Biochemist: The target is a 2Fe-2S ferredoxin from Nitriliruptoria.

Target sequence: MTESNTHRVAGAASLAPGEVRLLELGGQRVCLARTDDDELFAVDDICSHEEESLSEGWLDGSCIECPAHNSVFDLRTGEALTLPATEPVRTYPVTTDGDDVLVTV

Starting minibinder: RRHLDRLLEIARRARSAEEARRRLSRYAAEARRAGEGLEMVGHREVDRPGRPRVVMFHFLHRREILSVKWTIETGAAETIAVRLPPR

This is the structural model for those sequences.
């Protein structure tokens, strides 16, 4: 049986539309993104094709672009949409609770 | 590695994105005709506010994606090879 852990990120609901933030949740690096359409997504922060931080990249719609070689990932599914990346990143359930964000890793 | 080094060398000599595309495409076509299994599989311009504009060029060689990042304003080039996952 695999157990997951829900982490409360205090005050993170203040993340503005169009912004991303790096989270460290129990040793896991997570990219938290809020889209211009006010949707909240959480994905692995480490790009699948290179050890680069997605939270340092560019949010565009519901996609995030890695800064190193510009691979684009779908935030809803984790799918790599453009080369050079060929493998997806993991996604995590995320919700808000008042001023806080809850992320299940 | 030989193709990745040649792609980088070619890209560094280009004076525009159009020239880079043309020269890189020609090299890939020549290598393909020589039986070396190199194929240009796409390209994409990336234009982000506050960042240099780049064109990404992508090639398939055996089990790898070889990519060239070419910076429009400077002509600078860099490369990466990413291995495809096992079948």

Structural biologist: All the structures and binding outcomes here are computed, not measured.

Biochemist: What does R48A do to the binder?

Structural biologist: It is predicted to weaken binding. The binder's loop residue Arg48 lies against the target's Trp58 and forms salt bridges with Asp60 and Glu65. Alanine has no charge to offer that acidic patch, a likely reason the variant cannot be placed reliably.

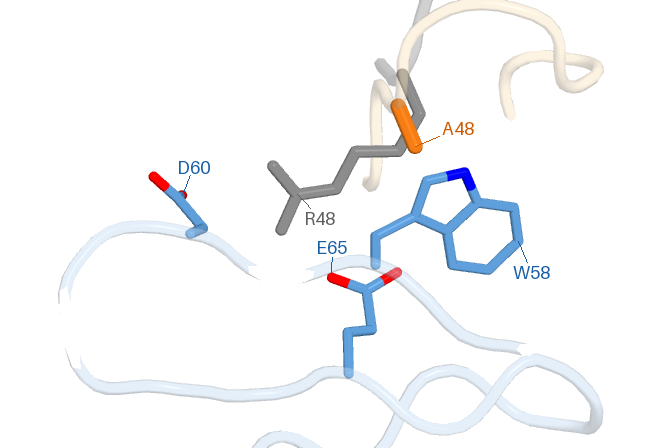
R48A, overlaid on the earlier pose near Trp58, Asp60 and Glu65, with the old side chain gray, the new one orange and target residues blue. These views use one predicted model apiece and draw its polar contacts as dashes; the text counts only contacts that most of the models share.

Biochemist: And R44A+I80M?

Structural biologist: That design is predicted to bind worse, with an uncertain pose. Arg44, on the binder's first strand, pairs with the target's Glu65 and hydrogen-bonds to Thr82 and the Asn70 backbone, which alanine's side chain cannot do. Ile80, on strand four, touches the target's His69 and Pro84. Either replacement could be responsible.

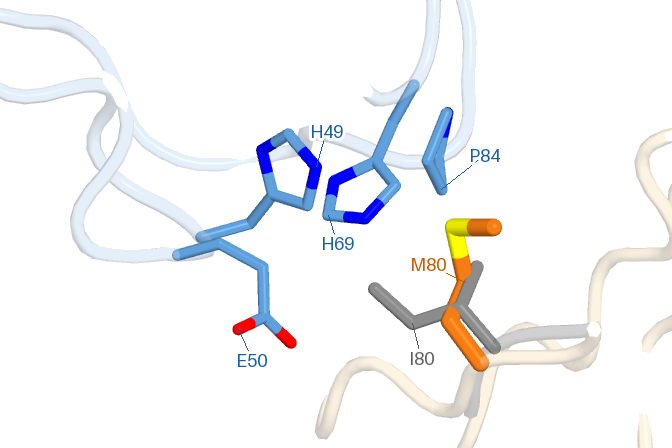
I80M beside the target's His49, Glu50, His69 and Pro84.

Biochemist: How does V41F fare?

Structural biologist: It is predicted to be damaging. Val41, on strand one, only grazes the target's Leu83. A rigid aromatic ring may fit poorly there, but no dependable pose emerges to show it.

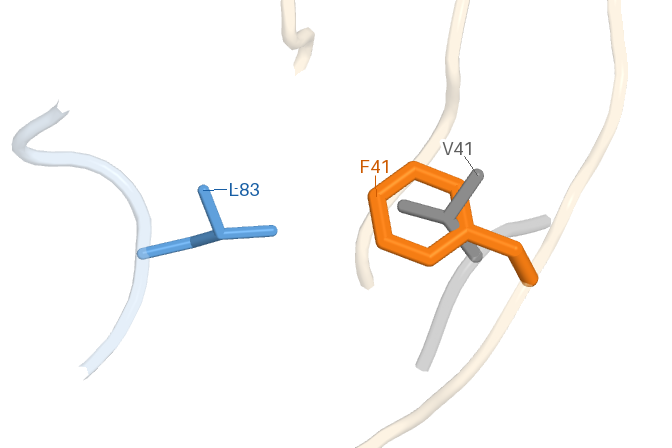
V41F next to the target's Leu83.

Biochemist: What about M56L?

Structural biologist: This replacement is predicted to strengthen binding and gives a new running best. On strand two, methionine rests against the target's His69, whereas leucine meets Asn70. The branched, less flexible side chain may sit more snugly against that surface.

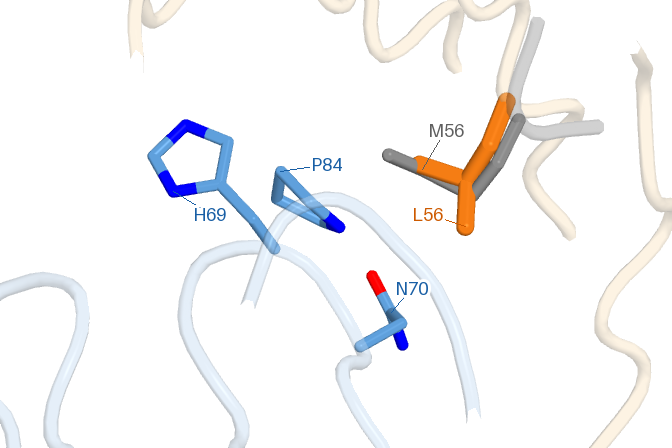
M56L with the target's His69, Asn70 and Pro84.

Biochemist: With Leu56 in place, what comes of R48G+I80P?

Structural biologist: The pair is predicted to be severely deleterious, leaving no trustworthy pose. Glycine removes the salt bridges to the target's Asp60 and Glu65. Proline lacks the backbone NH for strand pairing and could distort the binder where Ile80 now meets the target's Glu50, His69 and Pro84. Both may contribute.

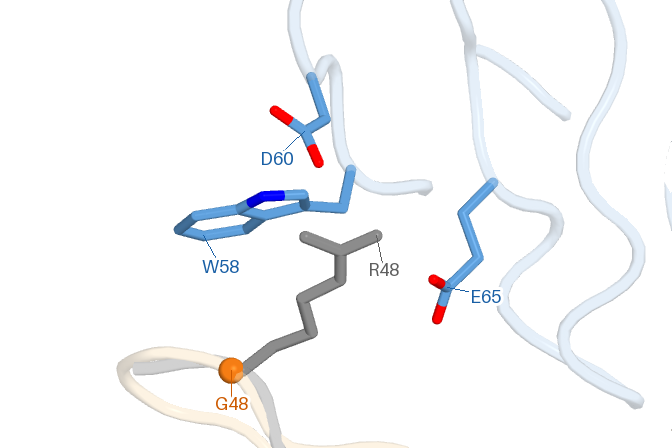
R48G, superimposed on the earlier pose, near the target's Trp58, Asp60 and Glu65.

Biochemist: And H58E+I80L+L84A?

Structural biologist: That design is predicted to bind far worse, and its placement is unclear. Three packing residues change together: His58 on strand two, against the target's Leu83; Ile80, against Glu50, His69 and Pro84; and the loop's Leu84, against Thr86. A charge beside a hydrophobic residue and a shortened side chain are both plausible costs.

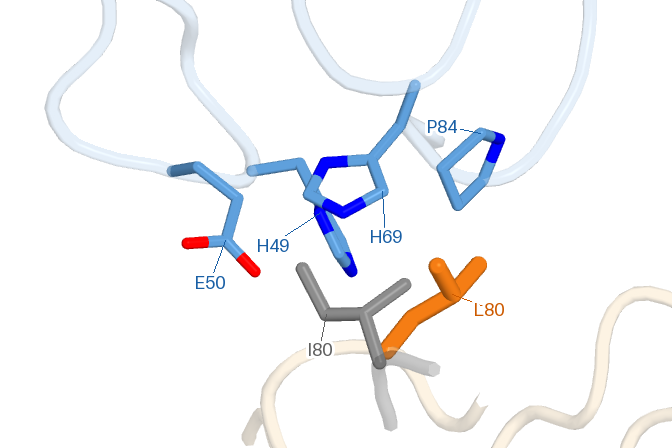
I80L among the target's His49, Glu50, His69 and Pro84.

Biochemist: What happens with H58F+V82L?

Structural biologist: Together they are predicted to be beneficial, and both enter the running best. Phe58 keeps the contact with the target's Leu83 using a less polar ring. On strand four, Val82 touches the target's His49 and Pro84, while the longer leucine reaches His69, Pro84 and Ala85. Better nonpolar packing may outweigh the binder's Arg48 no longer packing against Asp60.

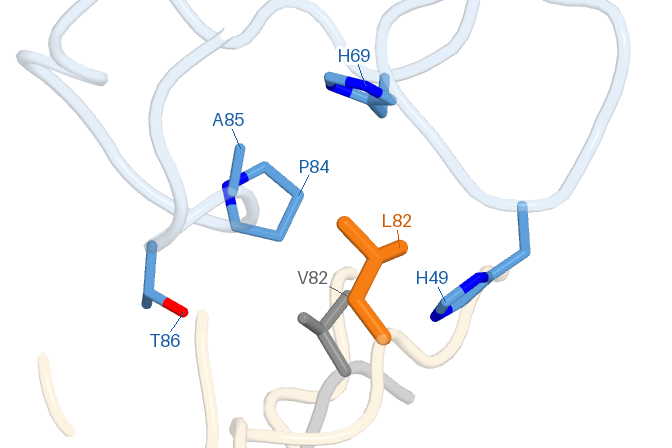
V82L with the target's His49, His69, Pro84, Ala85 and Thr86.

Biochemist: How about L8E+V41L?

Structural biologist: The design is predicted to bind better and becomes the running best. Position 8, in the binder's first helix, makes no lasting target contact with either residue, and Leu41 only brushes the target's Leu83, as valine does. The contacts do not explain the gain.

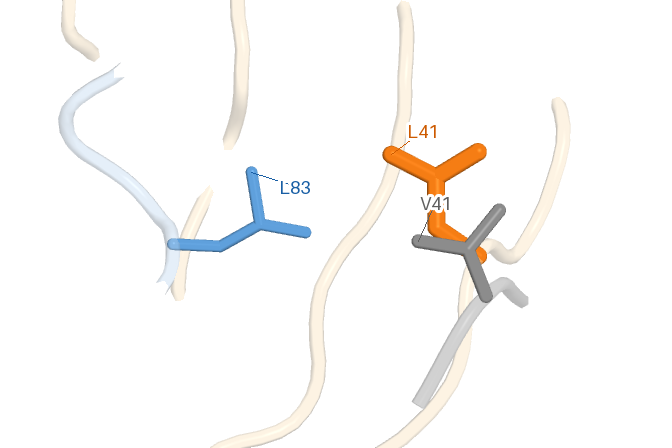
V41L alongside the target's Leu83.

Biochemist: What do R44V+R48Y do?

Structural biologist: They are predicted to weaken binding sharply, and the pose becomes unreliable. Valine cannot reproduce Arg44's hydrogen bonds to the target's Thr82 and Asn70 backbone. Tyrosine might lie against the target's Trp58, but cannot replace Arg48's salt bridges to Asp60 and Glu65. Losing two positive charges probably suits this acidic target poorly.

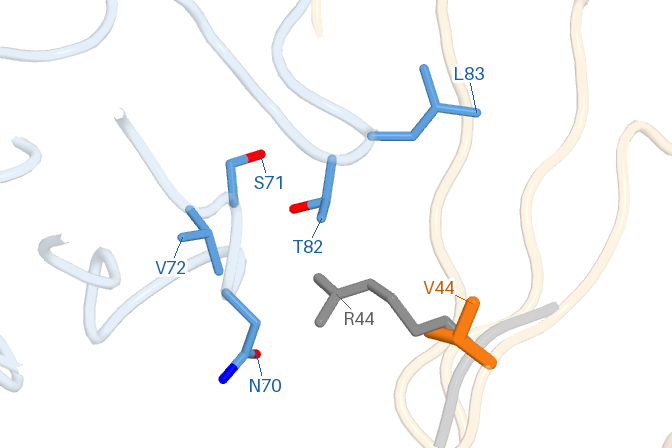
R44V, overlaid on the earlier pose, near the target's Asn70, Thr82 and Leu83.

Biochemist: And going back to valine with L82V?

Structural biologist: The reversal is predicted to be deleterious. Valine keeps the target's Pro84 and regains His49, but gives up His69 and Ala85, while the binder's Ile65 picks up Leu83. This single replacement shows leucine is favored in its own right, probably for its reach, so it stays.

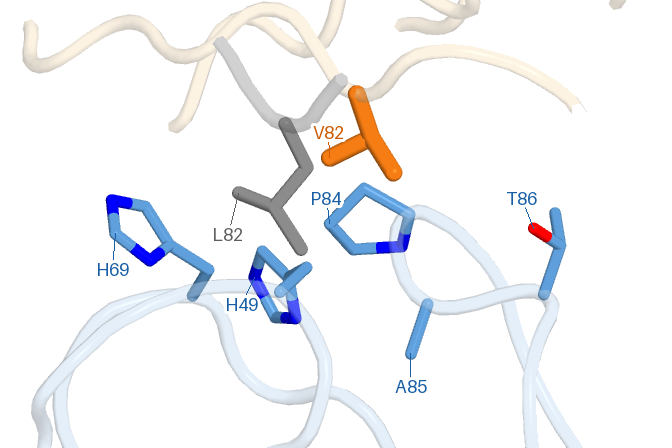
L82V with the target's His49, His69, Pro84 and Ala85.

Biochemist: What about R44K+L56M+F58Y?

Structural biologist: The combination is predicted to be very damaging, with no convincing pose. Lysine keeps the charge but lacks the forked guanidinium group with which Arg44 can bridge the target's Asn70 and Thr82. Methionine undoes the leucine against Asn70, and tyrosine adds a hydroxyl near the target's Leu83. Their shares cannot be separated.

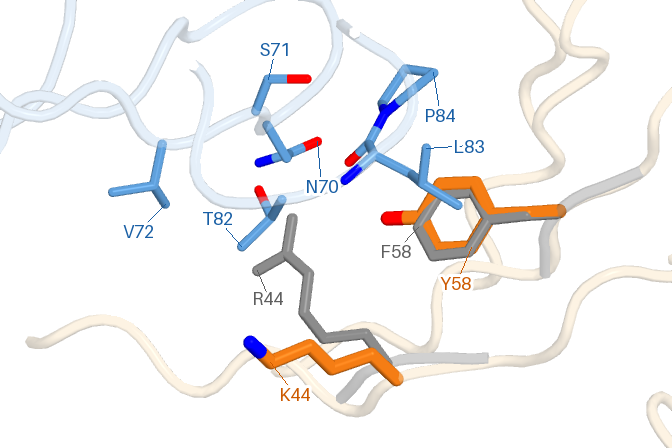
R44K and F58Y, superimposed on the earlier pose, near the target's Asn70, Thr82, Leu83 and Pro84.

Biochemist: And R44E+F58W?

Structural biologist: This design is predicted to bind much worse and cannot be positioned with confidence. Glutamate turns a hydrogen-bond donor facing the target's Asn70 backbone into a negatively charged acceptor. Tryptophan may also be too bulky where Phe58 meets the target's Leu83.

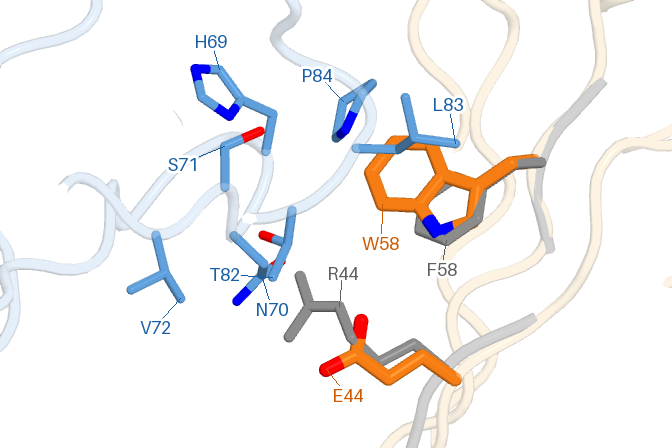
R44E and F58W, overlaid on the earlier pose, near the target's His69, Asn70, Thr82 and Leu83.

Biochemist: How does R48K+R62D turn out?

Structural biologist: The pair is predicted to be advantageous, and the running best takes both. Lys48 keeps the salt bridge to the target's Asp60 but lets go of Trp58 and Glu65, and the binder's Arg51 now pairs with Glu65. Loop position 62 has no stable target contact before or after. Two positive residues sharing the acidic patch may help, though neither replacement is tested alone.

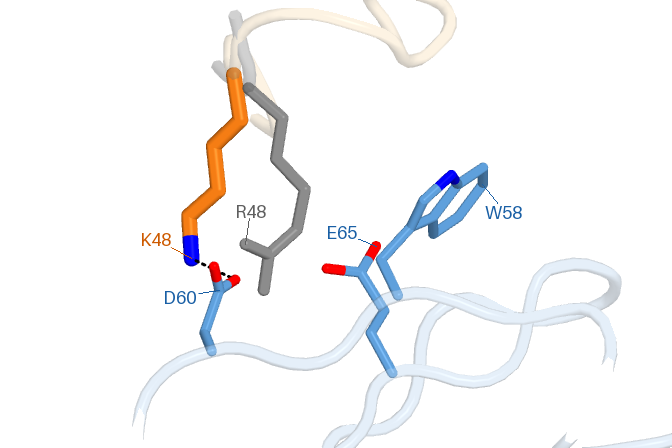
R48K near the target's Trp58, Asp60 and Glu65.

Biochemist: What does R26E change?

Structural biologist: It is predicted to be neutral, so the running best keeps Arg26. Neither side chain at this position in helix two engages the target, which may be why reversing the charge matters little.

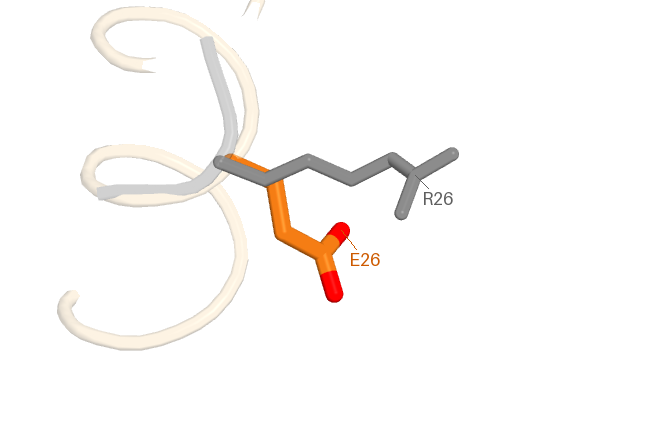
R26E, with no target residue close enough to draw.

Biochemist: And S25A+M40D+D47N?

Structural biologist: These are predicted to weaken binding greatly, leaving the pose in doubt. Ser25 in helix two, Met40 on strand one and Asp47 in a loop all lack persistent target contacts, so the interface offers no explanation. An effect on the binder's own shape is possible.

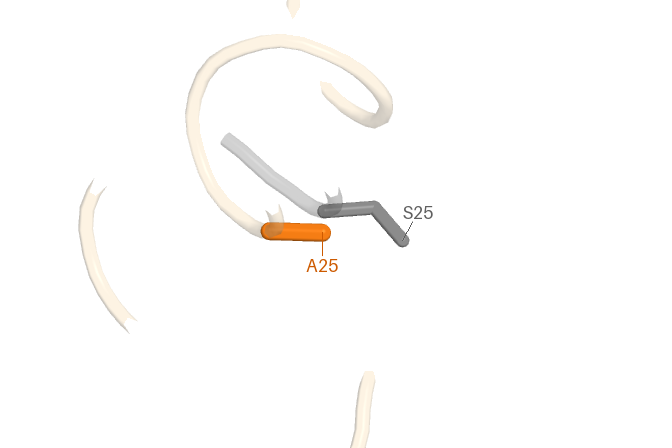
S25A, superimposed on the earlier pose, with no target residue near enough to show.

Biochemist: What comes of R51V+L82Y?

Structural biologist: A design predicted to bind far worse, without a reliable pose. The loop's Arg51 lies on the target's Trp58 and pairs with Glu65, and valine has neither its length nor its charge. Tyrosine may crowd the spot where Leu82 meets the target's Pro84 and Ala85. Either could account for the drop.

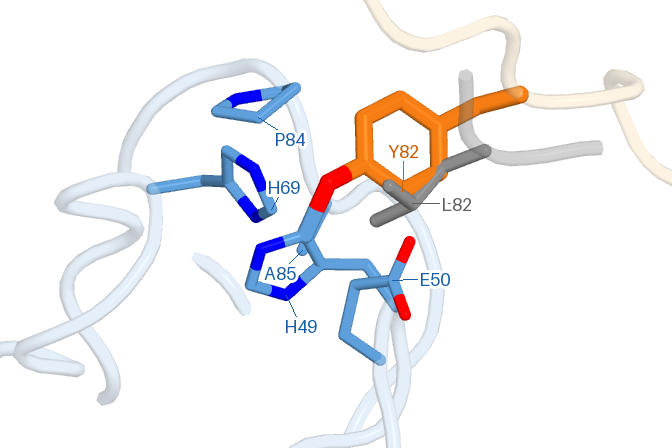
L82Y among the target's His49, Glu50, His69, Pro84 and Ala85.

Biochemist: How about R23L+M40D+T71D?

Structural biologist: The trio is predicted to be beneficial and is carried forward. Positions 23 in helix two, 40 on strand one and 71 on strand three make no consistent target contact before or after, so the cause is unclear. M40D also appears in the S25A+M40D+D47N design, so its presence alone does not decide the outcome.

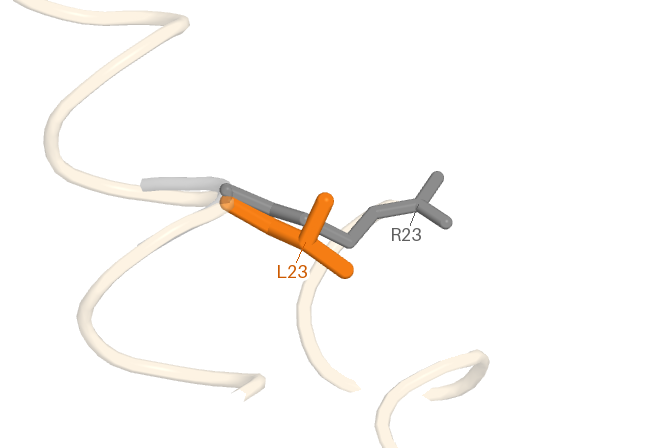
R23L, with no target residue within drawing range.

Biochemist: Which design is best overall?

Structural biologist: That one. It is predicted to bind far better than the start, with a confidently modelled interface, and carries L8E+R23L+M40D+V41L+R48K+M56L+H58F+R62D+T71D+V82L.

Final sequence: RRHLDRLEEIARRARSAEEARRLLSRYAAEARRAGEGLEDLGHREVDKPGRPRVVLFFFLHDREILSVKWDIETGAAETIALRLPPR

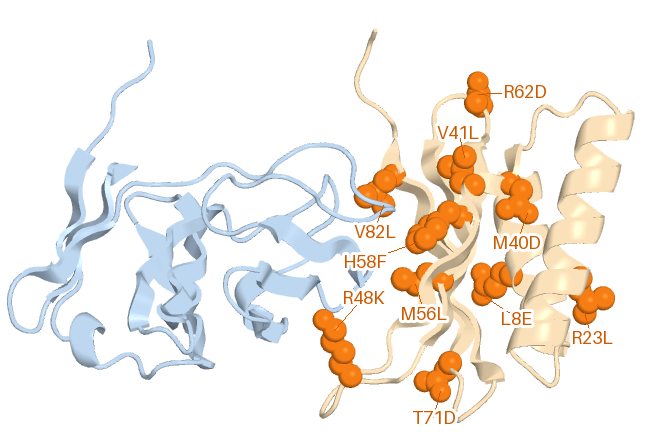
The final complex, with the target pale blue, the binder pale orange and side chains that differ from the start as orange spheres.

Biochemist: So what does this target want from a binder?

Structural biologist: The predictions favor positive loop residues at its acidic patch. The binder's Lys48 pairs with Asp60, Arg51 pairs with Asp60 and Glu65, and Arg51 and Pro52 lie against the target's Trp58.

They also favor hydrogen-bond donors along the strands. The binder's Arg44 bonds to Thr82 and the backbones of Asn70 and Leu83, while Lys69, never varied, bonds to Asn70 and the backbones of Pro67 and Ala68.

The rest is mostly nonpolar packing. The binder's Leu41, Phe58, Ile65, Ser67 and Leu82 cover the target's stretch from Leu83 to Ala85. The binder's Leu56 meets Asn70, Ile80 meets His69, and Leu84 and Pro85 meet Thr86 and Glu87. Leucine at binder positions 56 and 82 has direct support from single replacements.

The predictions argue against removing the charge at binder position 48, putting phenylalanine at 41 or shortening 82 to valine. Every design that replaces Arg44, Arg51 or Ile80 is also predicted to bind worse, though always with other replacements present, so keeping them is the cautious choice.